The target was the ribonuclease VapC from an Omnitrophica bacterium.

Target sequence: MSAIVIDASVAVKWFLPEIHAEAAGRVLKSRRKLLAPDLIWAEIGNTLWKKNLRREITLKESHEILQDFLRFPLHICSSKALLNTAWSLAIQHNISVYDSLYLALAIGSDCCLITADRKFYESLRGKAIGKKVVWVEDAK

Starting binder sequence: NRELREARARLYAKYERTAAAILANGSLGEDEKARRVEDAYKLFELQYAYAFWQVRMRRIKEEQGPEAFNQ

Every structure and binding outcome here was predicted by computation, and none was measured.

## Round 1: Tyr50→Gln and Phe69→Leu

Tyr50, in the binder's second helix, lay against the target's Leu28 and Lys29. Phe69, in its third helix, touched the target's Pro17 and Ala21 and made a backbone hydrogen bond with Ile19. The predicted affinity of the double variant trailed far behind that of the starting design, which remained the incumbent. No reliable complex emerged. Losing aromatic surface may have hurt, but the edits' effects could not be separated.

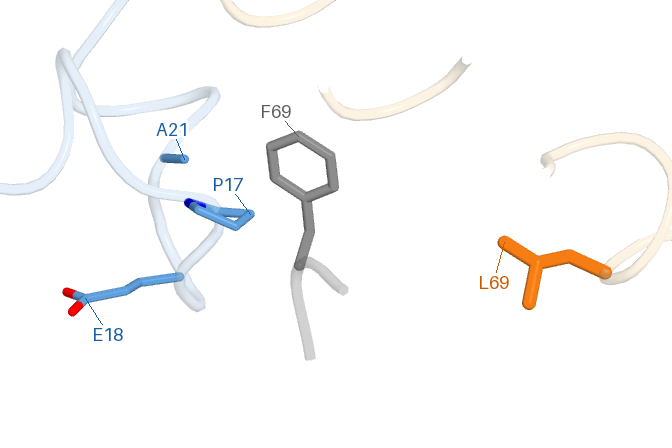
Phe69→Leu overlaid on the incumbent's pose near Pro17, Glu18 and Ala21, with the old side chain gray, the new one orange and target residues blue. Here and below, any dashes link polar atoms that lie close in one sampled model; the text goes by what most predictions agree on, which may be fewer bonds.

## Round 2: Asp39→Ile and Ala68→Tyr

The binder's Asp39, in the second helix, grazed the target's Met1, while Ala68, in the third, met the target's Pro17. In the prediction, the pair appeared to impair binding severely. The variant's placement was uncertain; tyrosine may have been too bulky, though neither edit was tried alone.

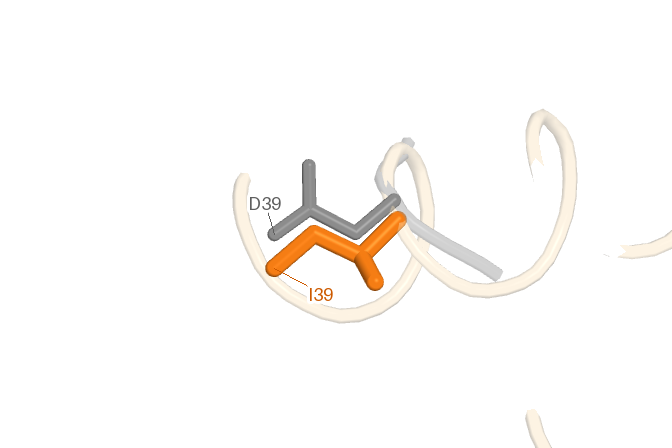
Asp39→Ile overlaid on the incumbent's pose, with no target residue close enough to draw.

## Round 3: Ala49→Leu

Ala49, in the binder's second helix, sat against the target's Phe72 and Pro73. The computed verdict on leucine was a probably much worse binder. No dependable pose was found, perhaps because this spot had little room beyond a methyl group.

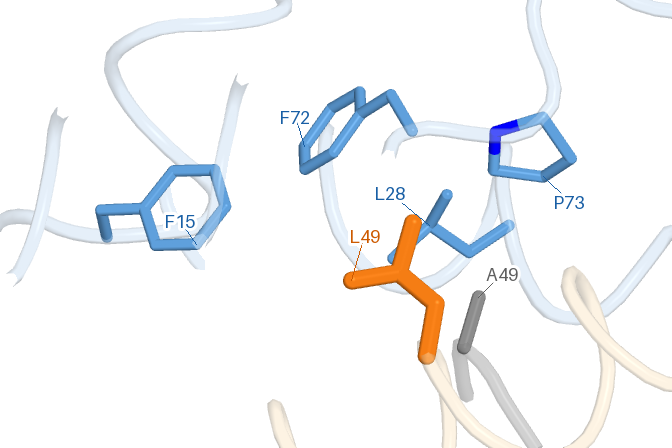
Ala49→Leu with the target's Phe15, Leu28, Phe72 and Pro73.

## Round 4: Phe69→Met

Methionine replaced the binder ring that rested on the target's Pro17 and Ala21. Set against the incumbent, this variant was predicted to be a far weaker binder. Its position was unresolved. Methionine is hydrophobic but flexible, and may have substituted poorly for a flat ring against proline.

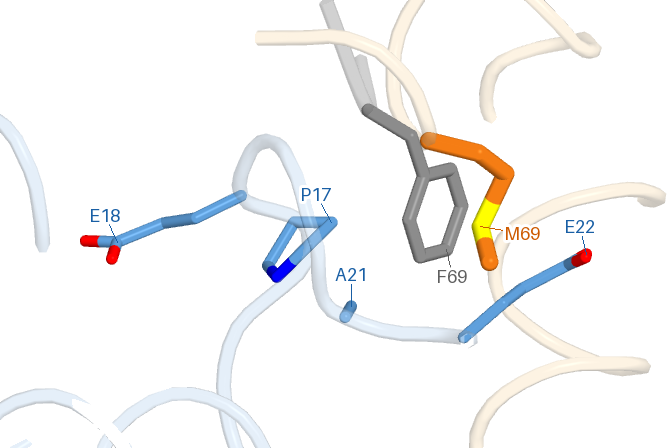
Phe69→Met with the target's Pro17, Glu18, Ala21 and Glu22.

## Round 5: Ala49→Gly

This edit removed the binder methyl group beside the target's Phe72 and Pro73. The expected affinity fell well short of the incumbent's. The complex could not be modelled reliably. Glycine gives up nonpolar contact and tends to loosen helices, either of which could have mattered.

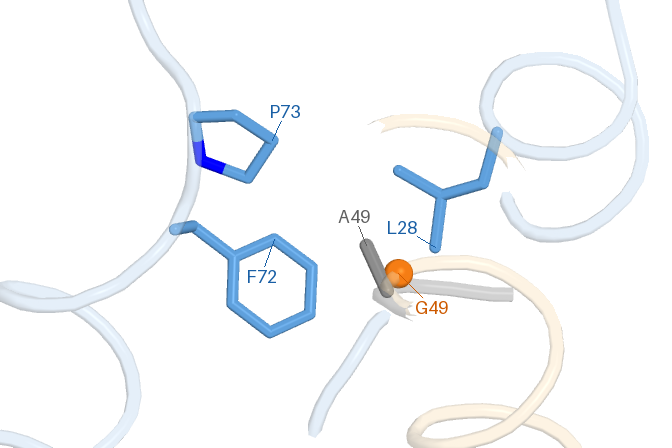
Ala49→Gly overlaid on the incumbent's pose near the target's Leu28, Phe72 and Pro73.

## Round 6: Lys42→Leu and Glu45→Trp

In the binder's second helix, Lys42 touched the target's Met1, and Glu45 its Pro73. Together, the edits appeared to do great harm to predicted binding. Both swapped a charge for a hydrophobic group, but without a trustworthy pose the cause stayed unclear.

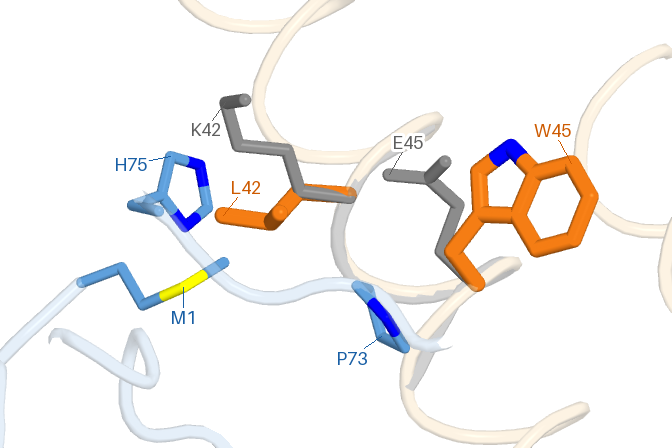
Lys42→Leu and Glu45→Trp overlaid on the incumbent's pose near the target's Met1, Pro73 and His75.

## Round 7: Ala49→Thr and Trp53→Phe

The binder's Ala49 faced the target's Phe72 and Pro73. One turn along, Trp53 spread across the target's helical residues Trp14, Glu22, Gly25 and Leu28. The pair was computed to give a probably much poorer binder, with no settled pose. Threonine, branched and less suited to helices, was a plausible cause given the earlier edits at 49, but it was not isolated.

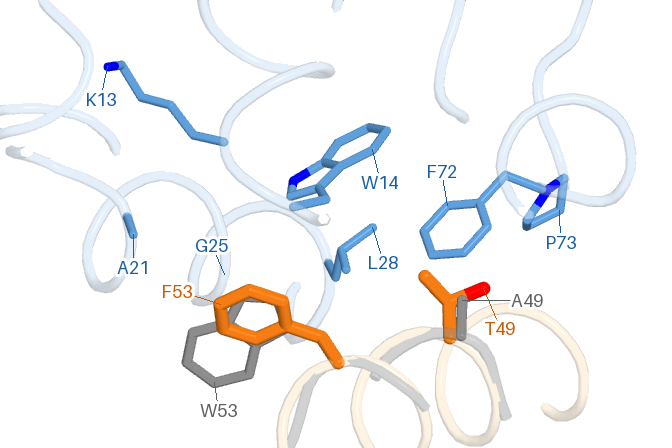
Ala49→Thr and Trp53→Phe overlaid on the incumbent's pose near the target's Trp14, Leu28, Phe72 and Pro73.

## Round 8: Phe69→Lys

Lysine took the place of the binder's ring on the target's Pro17 and Ala21. Compared with the incumbent, the variant was a far weaker binder in the model. It could not be placed with confidence; a flexible, charged chain presumably suited this nonpolar patch poorly.

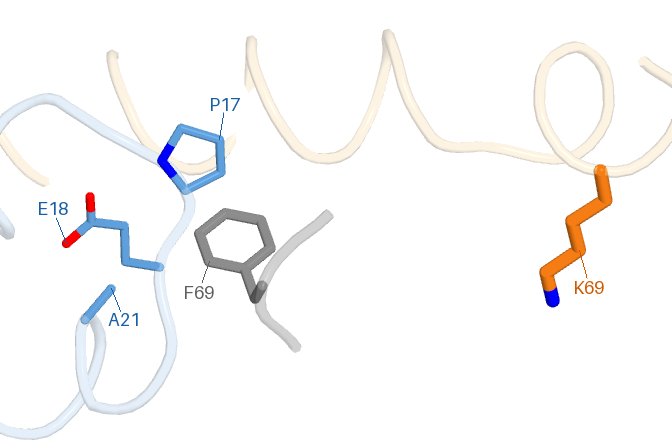
Phe69→Lys overlaid on the incumbent's pose near the target's Pro17, Glu18 and Ala21.

## Round 9: Tyr50→Phe and Ile60→Val

In the binder's second helix, Tyr50 leaned on the target's Leu28 and Lys29, and Ile60 on its Pro17. The affinity predicted for the pair lagged far behind the incumbent's. Only a hydroxyl and a methylene were lost, and no reliable structure showed which mattered.

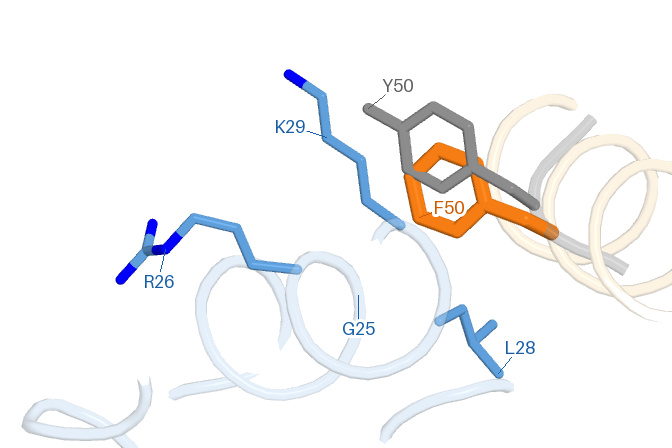
Tyr50→Phe overlaid on the incumbent's pose near the target's Gly25, Arg26, Leu28 and Lys29.

## Round 10: Gln64→Arg

Gln64, late in the binder's second helix, only brushed the target's Pro17. Arginine appeared to improve predicted binding, and this variant became the incumbent. Arg64 formed a salt bridge with the target's Glu61, so its reach and positive charge probably helped.

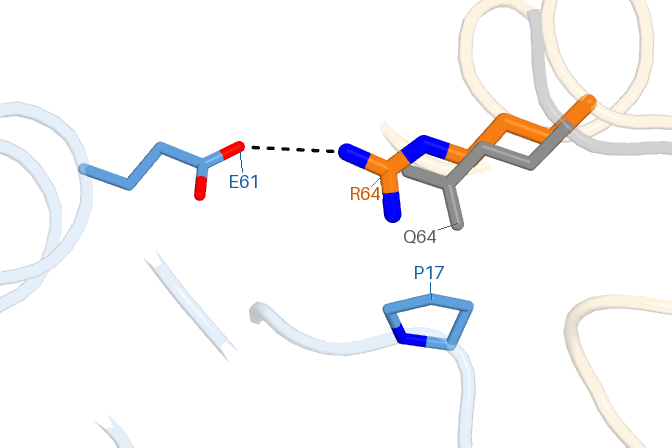
Gln64→Arg with the target's Pro17 and Glu61.

## Round 11: Leu46→Pro and Tyr50→Arg

Leu46, in the binder's second helix, nestled among the target's Met1, Arg31 and Leu34, while Tyr50 met the target's Leu28 and Lys29. The prediction marked this variant as probably a much worse binder. No credible pose emerged. Proline may have disrupted the helix, or arginine may have been repelled by the target's Lys29.

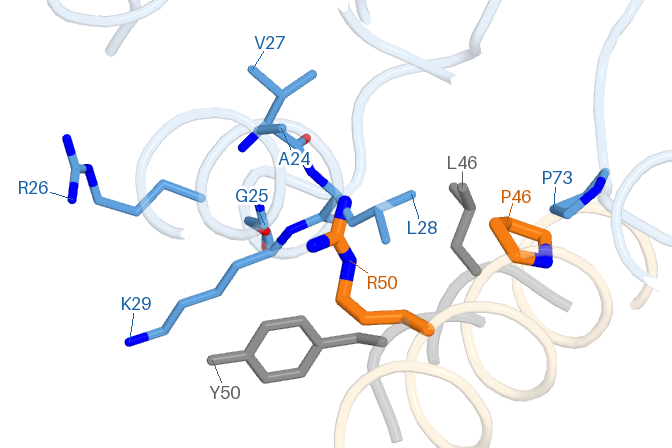
Leu46→Pro and Tyr50→Arg overlaid on the incumbent's pose near the target's Leu28, Lys29 and Pro73.

## Round 12: Lys61→Leu

Lys61, in the binder's second helix, formed a salt bridge with the target's Glu22. Beside the incumbent, the leucine variant was expected to bind far more weakly. Its pose was uncertain, but leucine cannot pair with a carboxylate, making the lost bridge a likely cause.

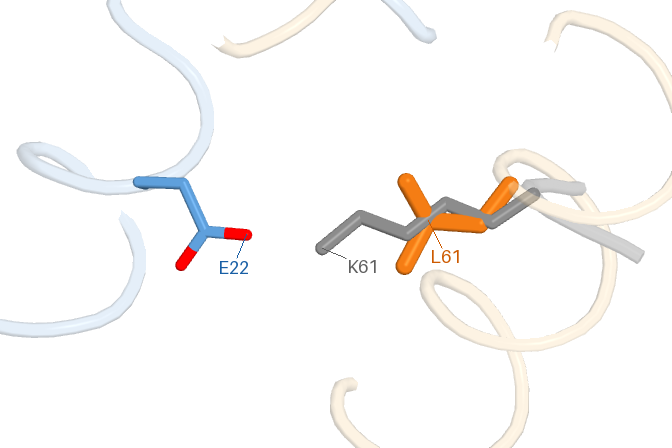
Lys61→Leu overlaid on the incumbent's pose near the target's Glu22.

## Round 13: Leu43→Met

Leu43, in the binder's second helix, lay along the target's Arg31. The affinity computed with methionine roughly equalled that of the incumbent, which was retained. Met43 kept the same contact, suggesting that either nonpolar chain could lie against the arginine.

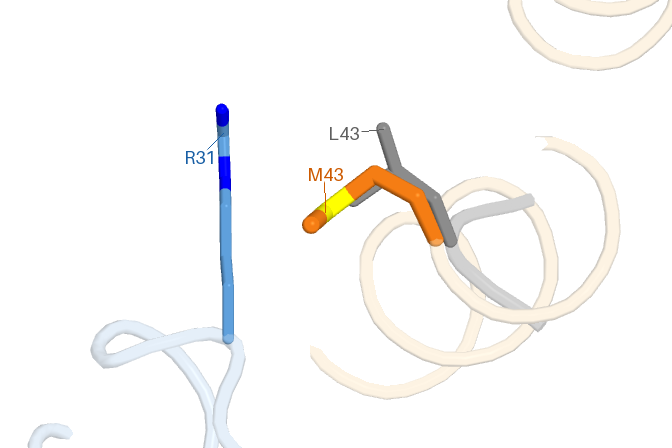
Leu43→Met with the target's Arg31.

## Round 14: Phe69→Leu

Leucine, this time alone, replaced the binder's ring on the target's Pro17 and Ala21. It appeared to weaken modelled binding sharply. Leu69 touched the target's Pro17 and Glu22, but the Ala21 contact and the backbone bond to Ile19 were gone. The binder's Met57 also lost the target's Phe15, and Ala68 lost Pro17. With methionine and lysine faring badly too, the ring seemed to seat this whole region.

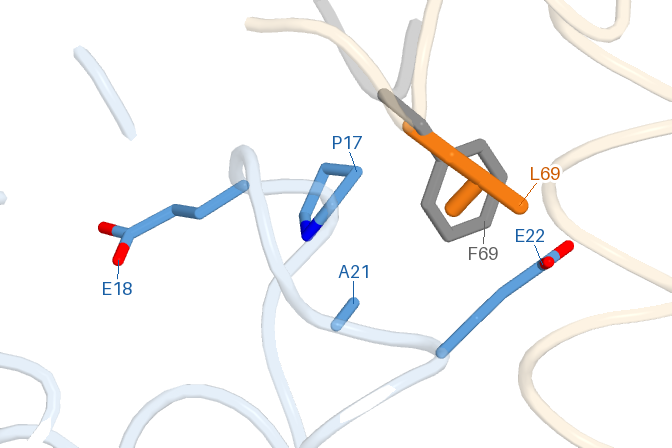
Phe69→Leu with the target's Pro17, Glu18, Ala21 and Glu22.

## Round 15: Trp53→Phe and Ala68→Val

The binder's Trp53 covered the target's Trp14, Glu22, Gly25 and Leu28, and Ala68 touched its Pro17. The computed verdict was a probably better binder, and both edits joined Arg64 in the incumbent. Phe53 traded the target's Glu22 for Ala21 while keeping the other contacts, Val68 stayed on Pro17, and the binder's Tyr50 gained the target's Gly25. The smaller ring may have let the helices settle together, or valine may have covered the proline better; neither could be credited alone. Phenylalanine's acceptance here cast further suspicion on threonine in round 7.

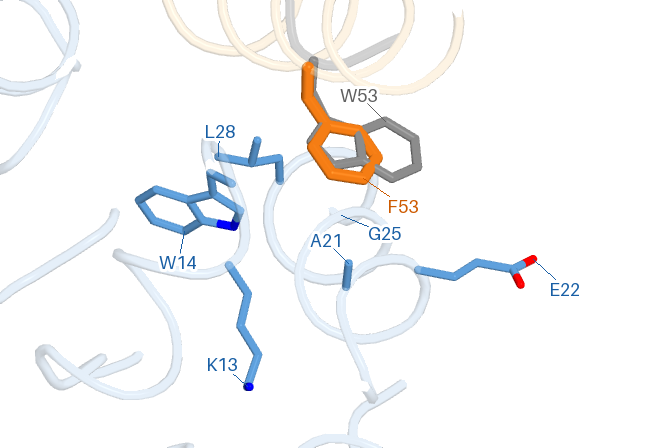
Trp53→Phe with the target's Trp14, Ala21, Glu22, Gly25 and Leu28.

## Round 16: Glu45→Ile

The binder's Glu45 rested against the target's Pro73. Relative to the incumbent, the isoleucine variant was predicted to be a much weaker binder. Ile45 still touched that proline, so the contacts did not explain the drop.

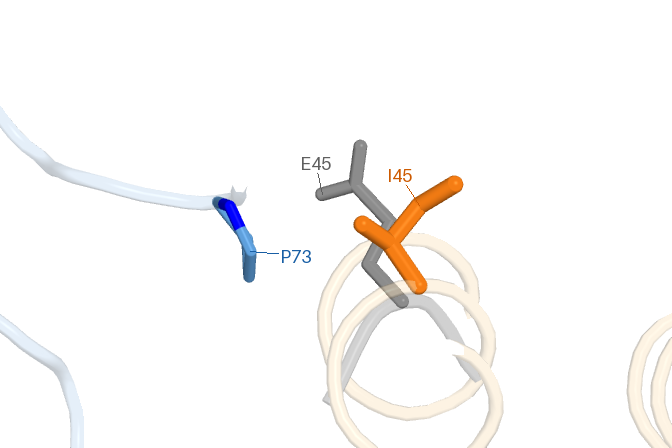
Glu45→Ile with the target's Pro73.

## Round 17: Lys42→Tyr

In the incumbent, the binder's Lys42 touched the target's His75 and sat near its like-charged Lys33. The affinity predicted with tyrosine exceeded the incumbent's, and the edit was carried forward. Tyr42 contacted the target's Met1, Lys33, Pro73 and His75 and hydrogen-bonded to the backbone of Leu34 and Pro73. The target's Met1 also exchanged the binder's Leu46 for Leu43. Tyrosine probably relieved repulsion while offering a ring for packing and a hydroxyl for the backbone beside the target's strands.

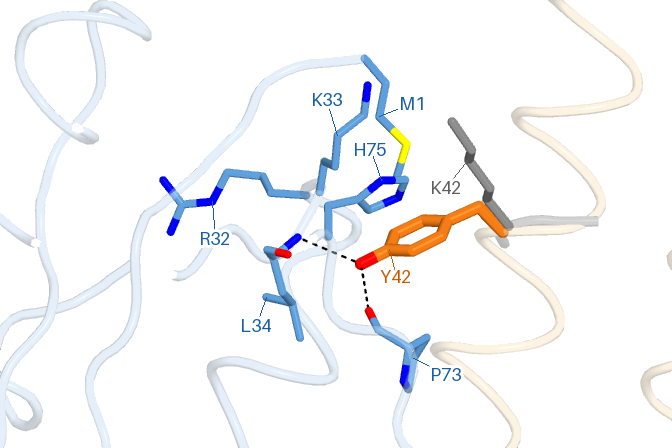
Lys42→Tyr with the target's Met1, Lys33, Leu34, Pro73 and His75.

## Round 18: Ala49→Glu

The binder's Ala49 now touched the target's Leu28 as well as Phe72 and Pro73. Glutamate appeared to impair predicted binding greatly. The pose shifted: Glu49 lost the target's Leu28, the binder's Phe52 left the target's Phe15 and Phe72, and the binder's Lys14 approached the target's like-charged Arg31. Despite some new contacts elsewhere, a larger, charged group seemed unable to fit this nonpolar spot.

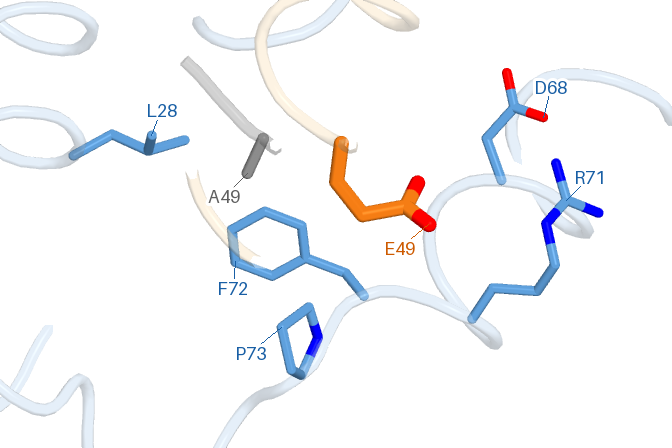
Ala49→Glu with the target's Leu28, Asp68, Arg71, Phe72 and Pro73.

## What the predictions favored

The best design came from round 17 and carried Lys42→Tyr, Trp53→Phe, Gln64→Arg and Ala68→Val. It was predicted to bind far better than the start, with a confidently modelled interface.

Final binder sequence: NRELREARARLYAKYERTAAAILANGSLGEDEKARRVEDAYYLFELQYAYAFFQVRMRRIKEERGPEVFNQ

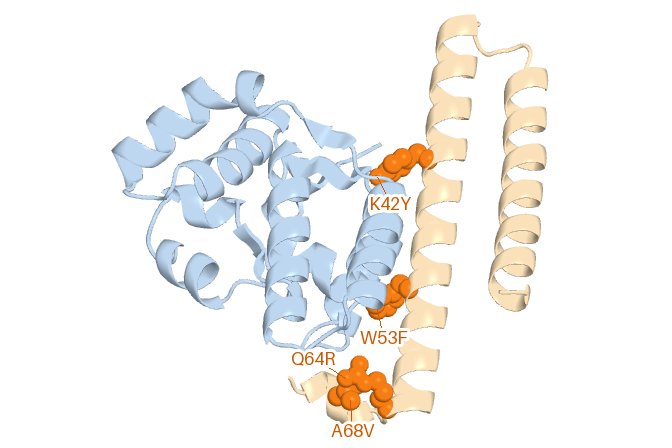
The final complex, with the target pale blue, the binder pale orange and side chains that differ from the start as orange spheres.

The predictions favored a largely nonpolar face on the binder's second helix. Leu46, Tyr50, Phe52 and Phe53 covered a target surface that included Trp14, Phe15, Leu28, Leu34 and Phe72. Among them, binder position 49 wanted alanine, with larger and smaller replacements both faring badly. Position 42 favored tyrosine over lysine, while 43 accepted leucine or methionine.

Around the target's Pro17 loop, the models favored phenylalanine at binder position 69, flanked by the modest hydrophobic chains of Ile60 and Val68. The binder's Arg56 hydrogen-bonded to the backbone of the target's Phe15, and Gln71 to that of Ile19, though neither was edited. Positive charge suited binder position 61, opposite the target's Glu22. Arginine also helped at 64, although its salt bridge was not seen in the final model.

The changes to avoid, by these predictions, were removing the binder's ring at 69 or its charge at 61, replacing Ala49, and putting isoleucine in place of Glu45. Every variant that altered Tyr50 also fared badly, though always with a second edit that could have been responsible.